Client: What surface of the target does the binder cover?

Consultant: A mostly helical patch on the actinorhodin polyketide synthase acyl carrier protein from Pseudonocardia, with hydrophobic side chains bordered by acidic ones. All structures and binding changes here come from computation, not measurement.

Client: The target sequence is MDRTTTPEQEKLDAPLLAELMTRAAGAPESVPGDFLDAPFEDLGYDSLALLETAGLIQARWSTALPDAVVVEARTPRELIALVNDAIASR

The starting binder is SRRIYQSQLKKMRSIAKDIRRNGATDEKLEEFKSGLEEIIETNPGLSPEIRSQLYDLYYKLKRLQ

Computed backbone of the complex, before any changes:
Amino acid sequence: MDRTTTPEQEKLDAPLLAELMTRAAGAPESVPGDFLDAPFEDLGYDSLALLETAGLIQARWSTALPDAVVVEARTPRELIALVNDAIASR
Amino acid sequence: SRRIYQSQLKKMRSIAKDIRRNGATDEKLEEFKSGLEEIIETNPGLSPEIRSQLYDLYYKLKRLQ
């Protein structure tokens, strides 16, 4: 309960990203190995799914995301890094 | 608006899902392409690279026909 009332100053992390992905475009597919290093293609996430997810991220932190988030992030690890960089640069 | 944009994206994903599950028809592919063009027209801030990725997705779906 107290986590849901925390101000929107948190960084993006893997559990939150998986939650936002699920809300935006459905649960990512299971893969062998680490979720953070799986290419989005292997998770069943195309460009539309990534754009939907980016929309929820932008809404949560009230920030515009650079196109690099969708174009260059190939894995959740890369996406988290780009998003946290954008949040820090607000 | 962001809410309208998100609704457009969700509609496009639904059409793509239908095409992948049930097969591509000329009508479904045209619906997808028209929706894509509408998104591009109503969101001029989308970069050429994002637009290119959306068209790449359209052509991937068309190959399922």

What does changing the binder's tyrosine 5 to histidine, leucine 9 to alanine and phenylalanine 32 to tyrosine do to affinity?

Consultant: It sharply reduces predicted affinity, leaving no reliable pose. In the starting binder, Tyr5 grazes target Leu51, Leu9 packs against target Leu51 and Glu52, and Phe32 meets target Leu48. A shorter side chain and an added hydroxyl may both weaken this hydrophobic fit.

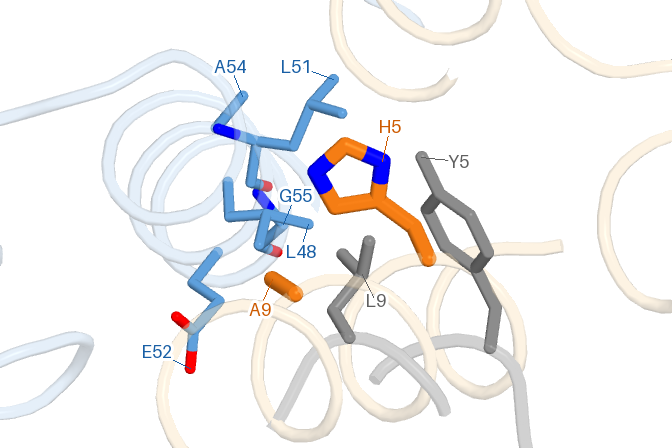
Leucine 9 to alanine and tyrosine 5 to histidine, overlaid on the earlier pose, with old side chains gray, new ones orange and target residues, including Leu48, Leu51 and Glu52, blue. The close-ups each come from a single predicted structure, whose polar contacts are dashed; a bond that most other predictions lack is treated as absent in the text.

Client: Is binding lost with leucine 9 to methionine, methionine 12 to leucine and arginine 13 to lysine?

Consultant: Yes, predicted binding declines steeply, and the placement is uncertain. The original Met12 rests on target Leu48, while Arg13 hydrogen-bonds to the target's Ala24 backbone and forms a salt bridge with its Glu52. The replacements conserve chemistry, so shape may matter too.

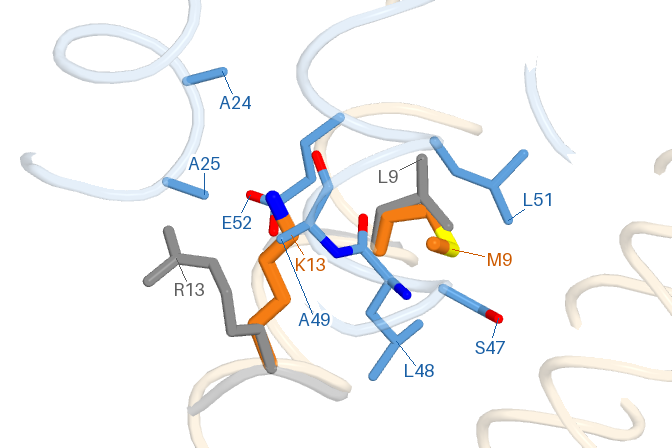
Arginine 13 to lysine and leucine 9 to methionine, overlaid on the earlier pose near target Ala24, Leu51 and Glu52.

Client: Would leucine 9 to glutamate and phenylalanine 32 to histidine disrupt binding?

Consultant: Yes, severely in the prediction, with no dependable pose. Both put polar groups where the binder covers target leucines, and Glu9 might also repel target Glu52.

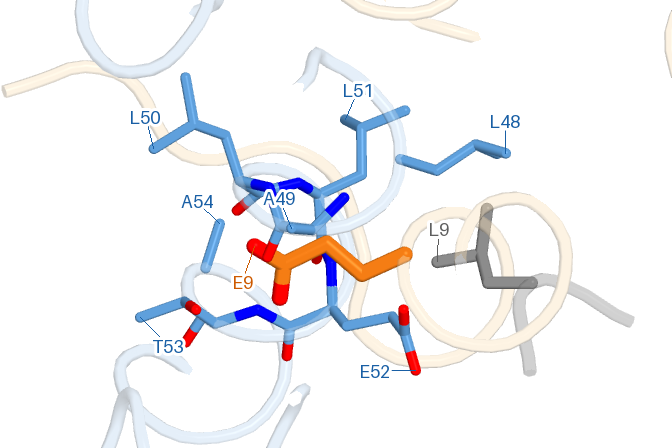
Leucine 9 to glutamate, overlaid on the earlier pose beside target Leu51 and Glu52.

Client: How do serine 47 to tyrosine and glutamine 53 to aspartate affect affinity?

Consultant: Predicted affinity drops greatly. Binder Tyr47 lies against target Asp67 and Ala68 but loses serine's hydrogen bond to Asp67, though binder Tyr5 gains one. Binder Asp53 keeps a hydrogen bond to the target's own Ser47 but leaves target Val71, plausibly being too short and charged for it.

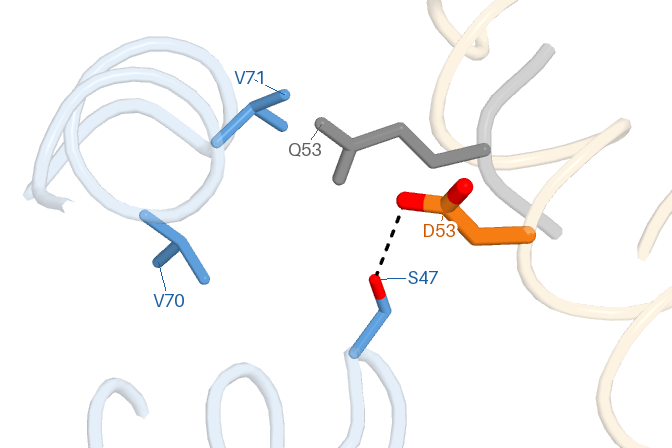
Glutamine 53 to aspartate, with target Ser47, Val70 and Val71.

Client: Is binding lost with leucine 9 to histidine, phenylalanine 32 to alanine and glutamate 49 to leucine?

Consultant: Yes, modelled binding falls far, and the binder sits differently. Its His9 moves to target Leu48 and Ala49, its Ala32 loses target Leu48, and its Leu49 meets target Asp67 instead of Val71. Losing hydrophobic anchors may permit the shift.

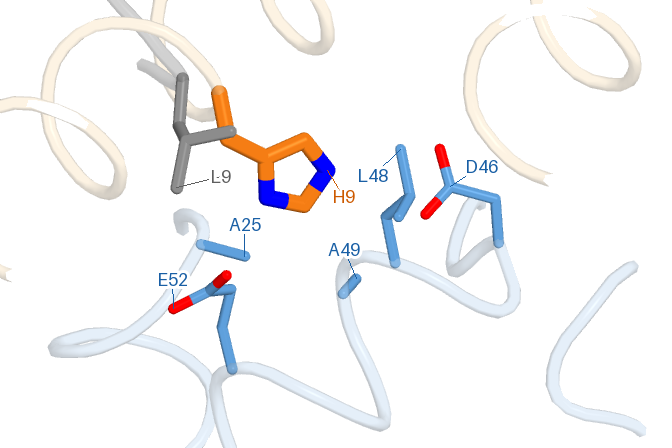
Leucine 9 to histidine near target Leu48 and Ala49, with the old binder overlaid on the new pose.

Client: Would arginine 20 to asparagine, serine 47 to asparagine and glutamate 49 to glycine disrupt binding?

Consultant: Yes, the predicted disruption is large. The binder's neutral Asn20 loses arginine's salt bridge to target Asp46, its Asn47 touches target Asp67 without the hydrogen bond, and its Gly49 hardly reaches target Val71. Any of these could contribute.

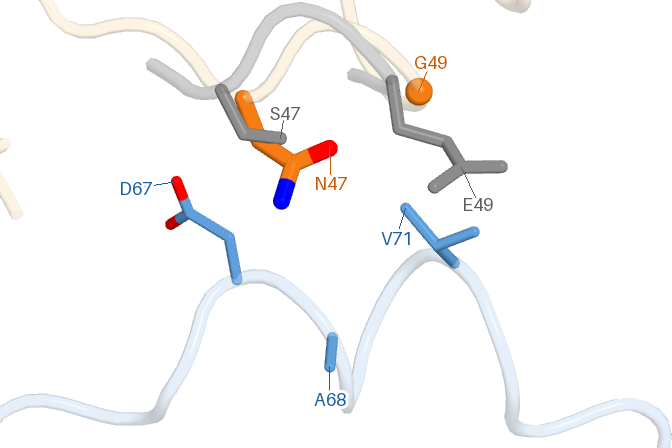
Serine 47 to asparagine and glutamate 49 to glycine, near target Asp67 and Val71.

Client: What do arginine 13 to tryptophan and glutamine 53 to leucine do to affinity?

Consultant: They cut predicted affinity drastically, and no trustworthy pose emerges. Tryptophan cannot reproduce the salt bridge to target Glu52, nor leucine the hydrogen bond to target Ser47, but this design cannot separate their effects.

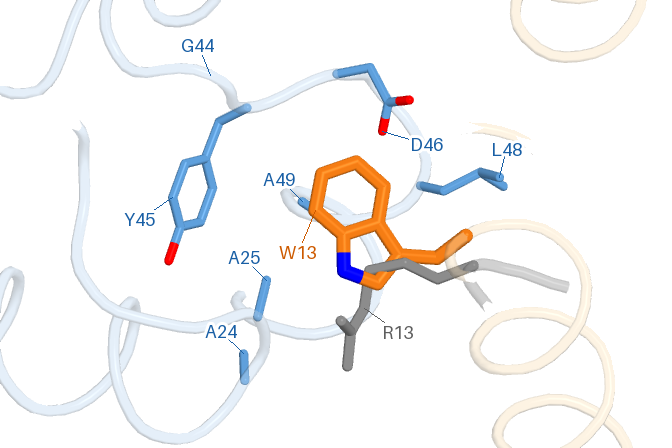
Arginine 13 to tryptophan, with target Ala24, Ala25 and Asp46.

Client: Is binding lost with tyrosine 5 to methionine and serine 47 to asparagine?

Consultant: Yes, computed binding declines heavily. Binder Met5 drops a marginal contact with target Leu51, Asn47 bonds to target Asp67 through backbone, and binder Gln53 again leaves target Val71. Perhaps serine's small size suits this binder loop.

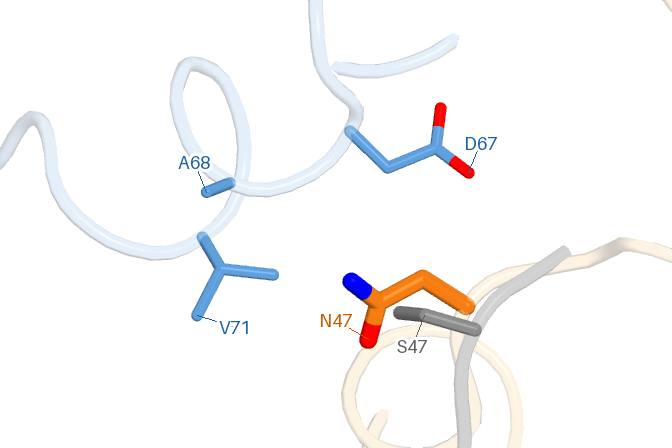
Serine 47 to asparagine, beside target Asp67, Ala68 and Val71.

Client: Would phenylalanine 32 to arginine and isoleucine 50 to tryptophan disrupt binding?

Consultant: Yes, predicted binding collapses and the pose is unresolved. Binder Ile50 normally nestles among target Leu51, Asp67, Val70 and Val71. Tryptophan may crowd them, while arginine brings charge toward hydrophobic target Leu48.

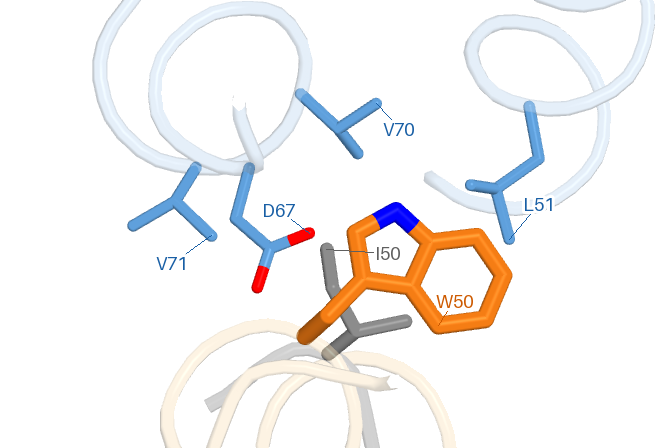
Isoleucine 50 to tryptophan, overlaid on the earlier pose among target Leu51, Asp67, Val70 and Val71.

Client: What happens to affinity with serine 7 to alanine and glutamine 53 to methionine?

Consultant: Predicted affinity rises, so this becomes the running best and both replacements carry forward. Binder Met53 trades the hydrogen bond to target Ser47 for packing against target Ser47, Leu51 and Val70, while keeping Val71. A flexible nonpolar chain probably suits that patch. Position 7 makes no lasting contact, but an indirect contribution remains possible.

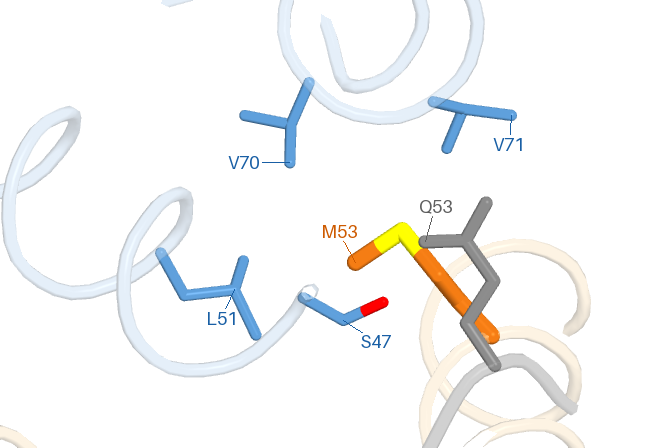
Glutamine 53 to methionine, among target Ser47, Leu51, Val70 and Val71.

Client: Is binding lost with glutamine 6 to methionine, proline 48 to glutamate and glutamate 49 to lysine?

Consultant: No, predicted binding is preserved, and the running best stands. Binder Met6 packs against target Glu52 and Gly55, which glutamine only brushes. Binder position 48 stays clear, and Lys49 just skims target Asp67 and Val71. These positions seem peripheral.

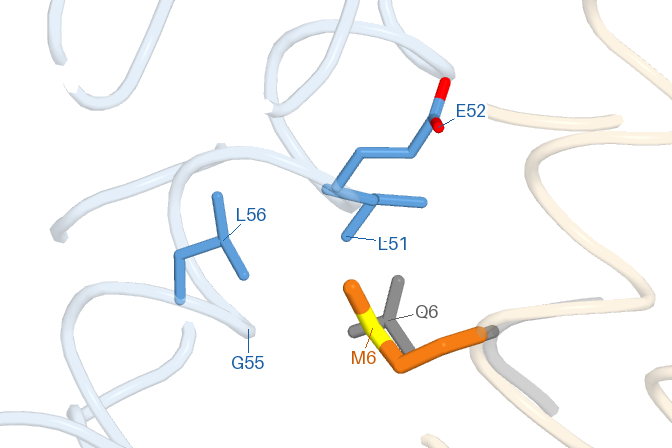
Glutamine 6 to methionine, near target Glu52 and Gly55.

Client: Would tyrosine 5 to arginine, alanine 16 to lysine and phenylalanine 32 to threonine disrupt binding?

Consultant: Yes, binding is predicted to weaken. Binder Lys16 gains a salt bridge to target Asp46 and packs against target Leu48, but Thr32 loses that leucine and Arg5 has no stable contact. The lost aromatic packing may outweigh the added charge pair.

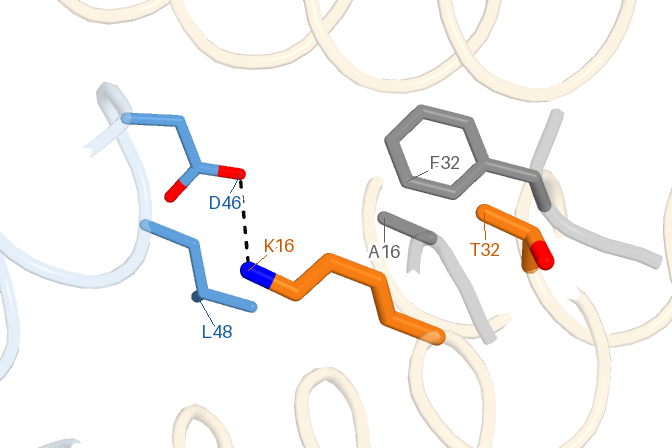
Alanine 16 to lysine and phenylalanine 32 to threonine, with target Asp46 and Leu48.

Client: How does affinity respond to glutamine 6 to arginine, leucine 9 to valine and isoleucine 50 to leucine?

Consultant: It falls markedly in the prediction. Binder Arg6 remains marginal, Val9 and Leu50 keep their predecessors' target partners and add others, and binder Met53 leaves target Leu51. The contacts do not explain so large a drop.

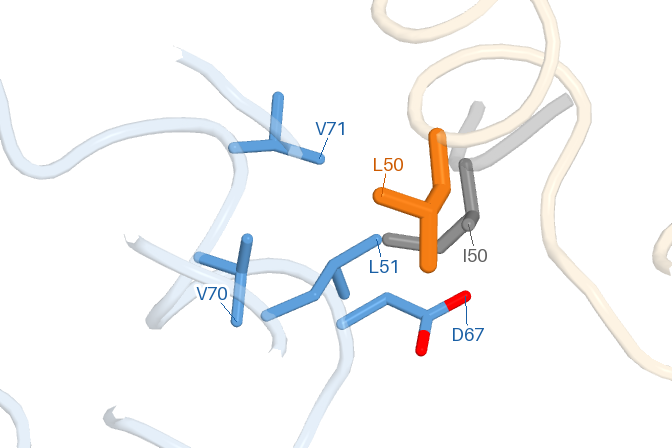
Isoleucine 50 to leucine, among target Leu51, Asp67, Val70 and Val71.

Client: Is binding lost with glutamine 6 to threonine, arginine 20 to tyrosine and serine 47 to arginine?

Consultant: Yes, expected binding plunges, without a credible pose. Tyrosine lacks the charge to pair with target Asp46, and arginine may be too bulky to take serine's place beside target Asp67.

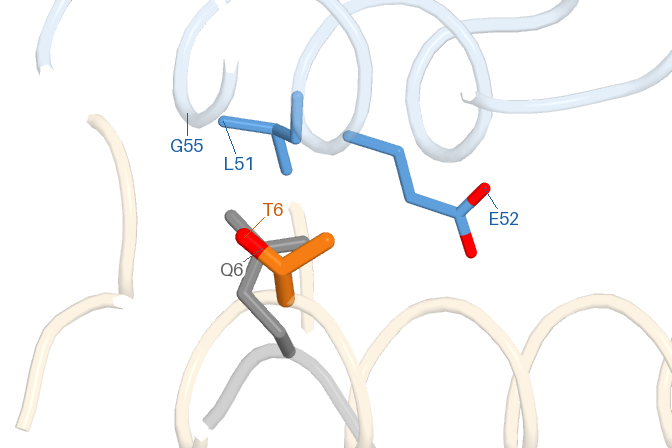
Glutamine 6 to threonine, near target Leu51, Glu52 and Gly55.

Client: Would lysine 10 to arginine, methionine 53 to leucine and lysine 62 to arginine disrupt binding?

Consultant: No, predicted binding looks undisturbed, and the running best stays. Binder Leu53 keeps target Ser47, Val70 and Val71, though not Leu51. Position 10 still grazes target Glu52, and 62 stays clear. Leucine's acceptability here points to tryptophan as the likelier problem in their earlier pairing.

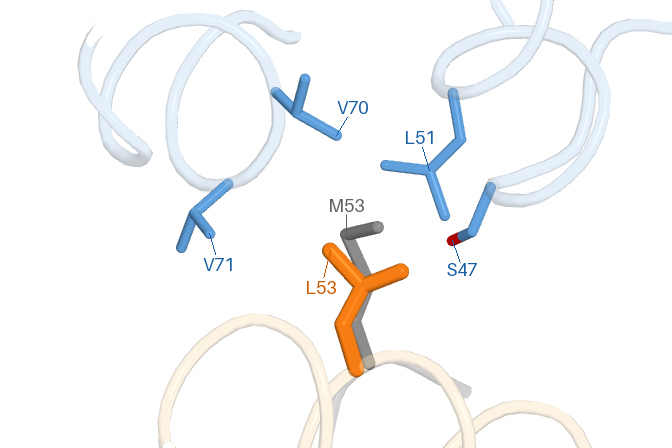
Methionine 53 to leucine, with target Ser47, Leu51, Val70 and Val71.

Client: What do arginine 2 to asparagine, serine 14 to arginine and isoleucine 39 to leucine do to affinity?

Consultant: They raise predicted affinity, and all carry forward into the new running best. None steadily touches the target, before or after. However, binder Lys10 gains a salt bridge to target Glu52 and a hydrogen bond to the target's Ala24 backbone, while Arg13 loses one to target Ala25. The benefit is presumably indirect, with no single replacement isolated.

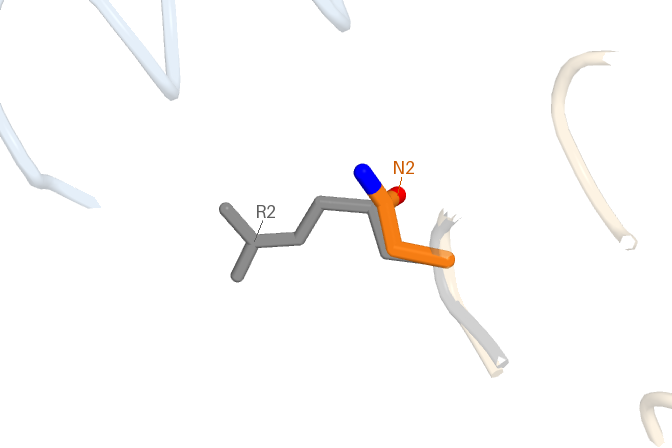
Arginine 2 to asparagine, with no target residue close enough to draw.

Client: Is binding lost with leucine 9 to histidine, serine 47 to histidine and isoleucine 50 to tryptophan?

Consultant: Yes, predicted binding declines sharply. Binder His9 hydrogen-bonds to target Glu52, and His47 and Trp50 to target Asp67. Yet His9 leaves target Leu51, Trp50 leaves target Val71, and binder Lys10 loses its new bonds. The rings may spoil the close fit.

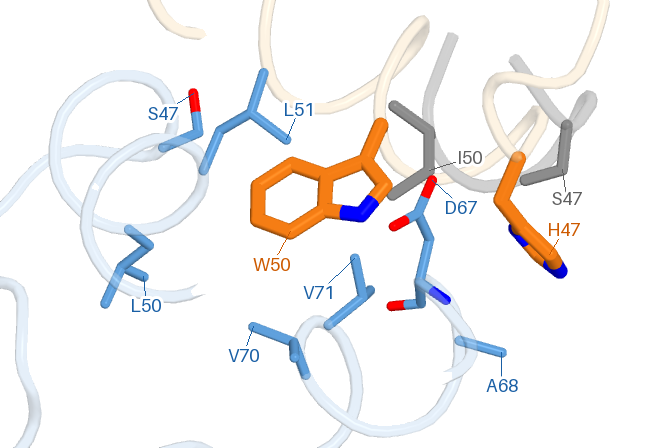
Isoleucine 50 to tryptophan and serine 47 to histidine, near target Leu51, Asp67 and Val71.

Client: Which design is best overall?

Consultant: The one combining Asn2, Ala7, Arg14, Leu39 and Met53. Its predicted binding far exceeds the start's, with a confidently modelled interface. Its sequence is SNRIYQAQLKKMRRIAKDIRRNGATDEKLEEFKSGLEELIETNPGLSPEIRSMLYDLYYKLKRLQ

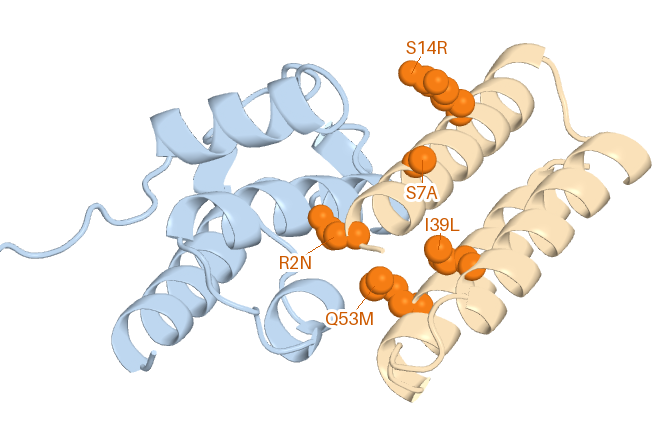
The final complex, with the target pale blue, the binder pale orange and side chains differing from the start as orange spheres.

Client: What does this target want from a binder?

Consultant: The predictions favor hydrophobic cover for target Leu48, Leu51, Val70 and Val71, supplied by binder Leu9, Met12, Phe32, Ile50, Leu54, Leu57 and methionine or leucine at 53. Around that, they favor binder Lys10 and Arg13 facing target Glu52, Arg20 facing target Asp46, and a small serine at binder position 47 bonding to target Asp67.

Although replacements come in groups, the predictions argue against polar or smaller residues at binder positions 9 and 32, larger ones at 47, tryptophan at 50, and removing the positive charge at 13 or 20.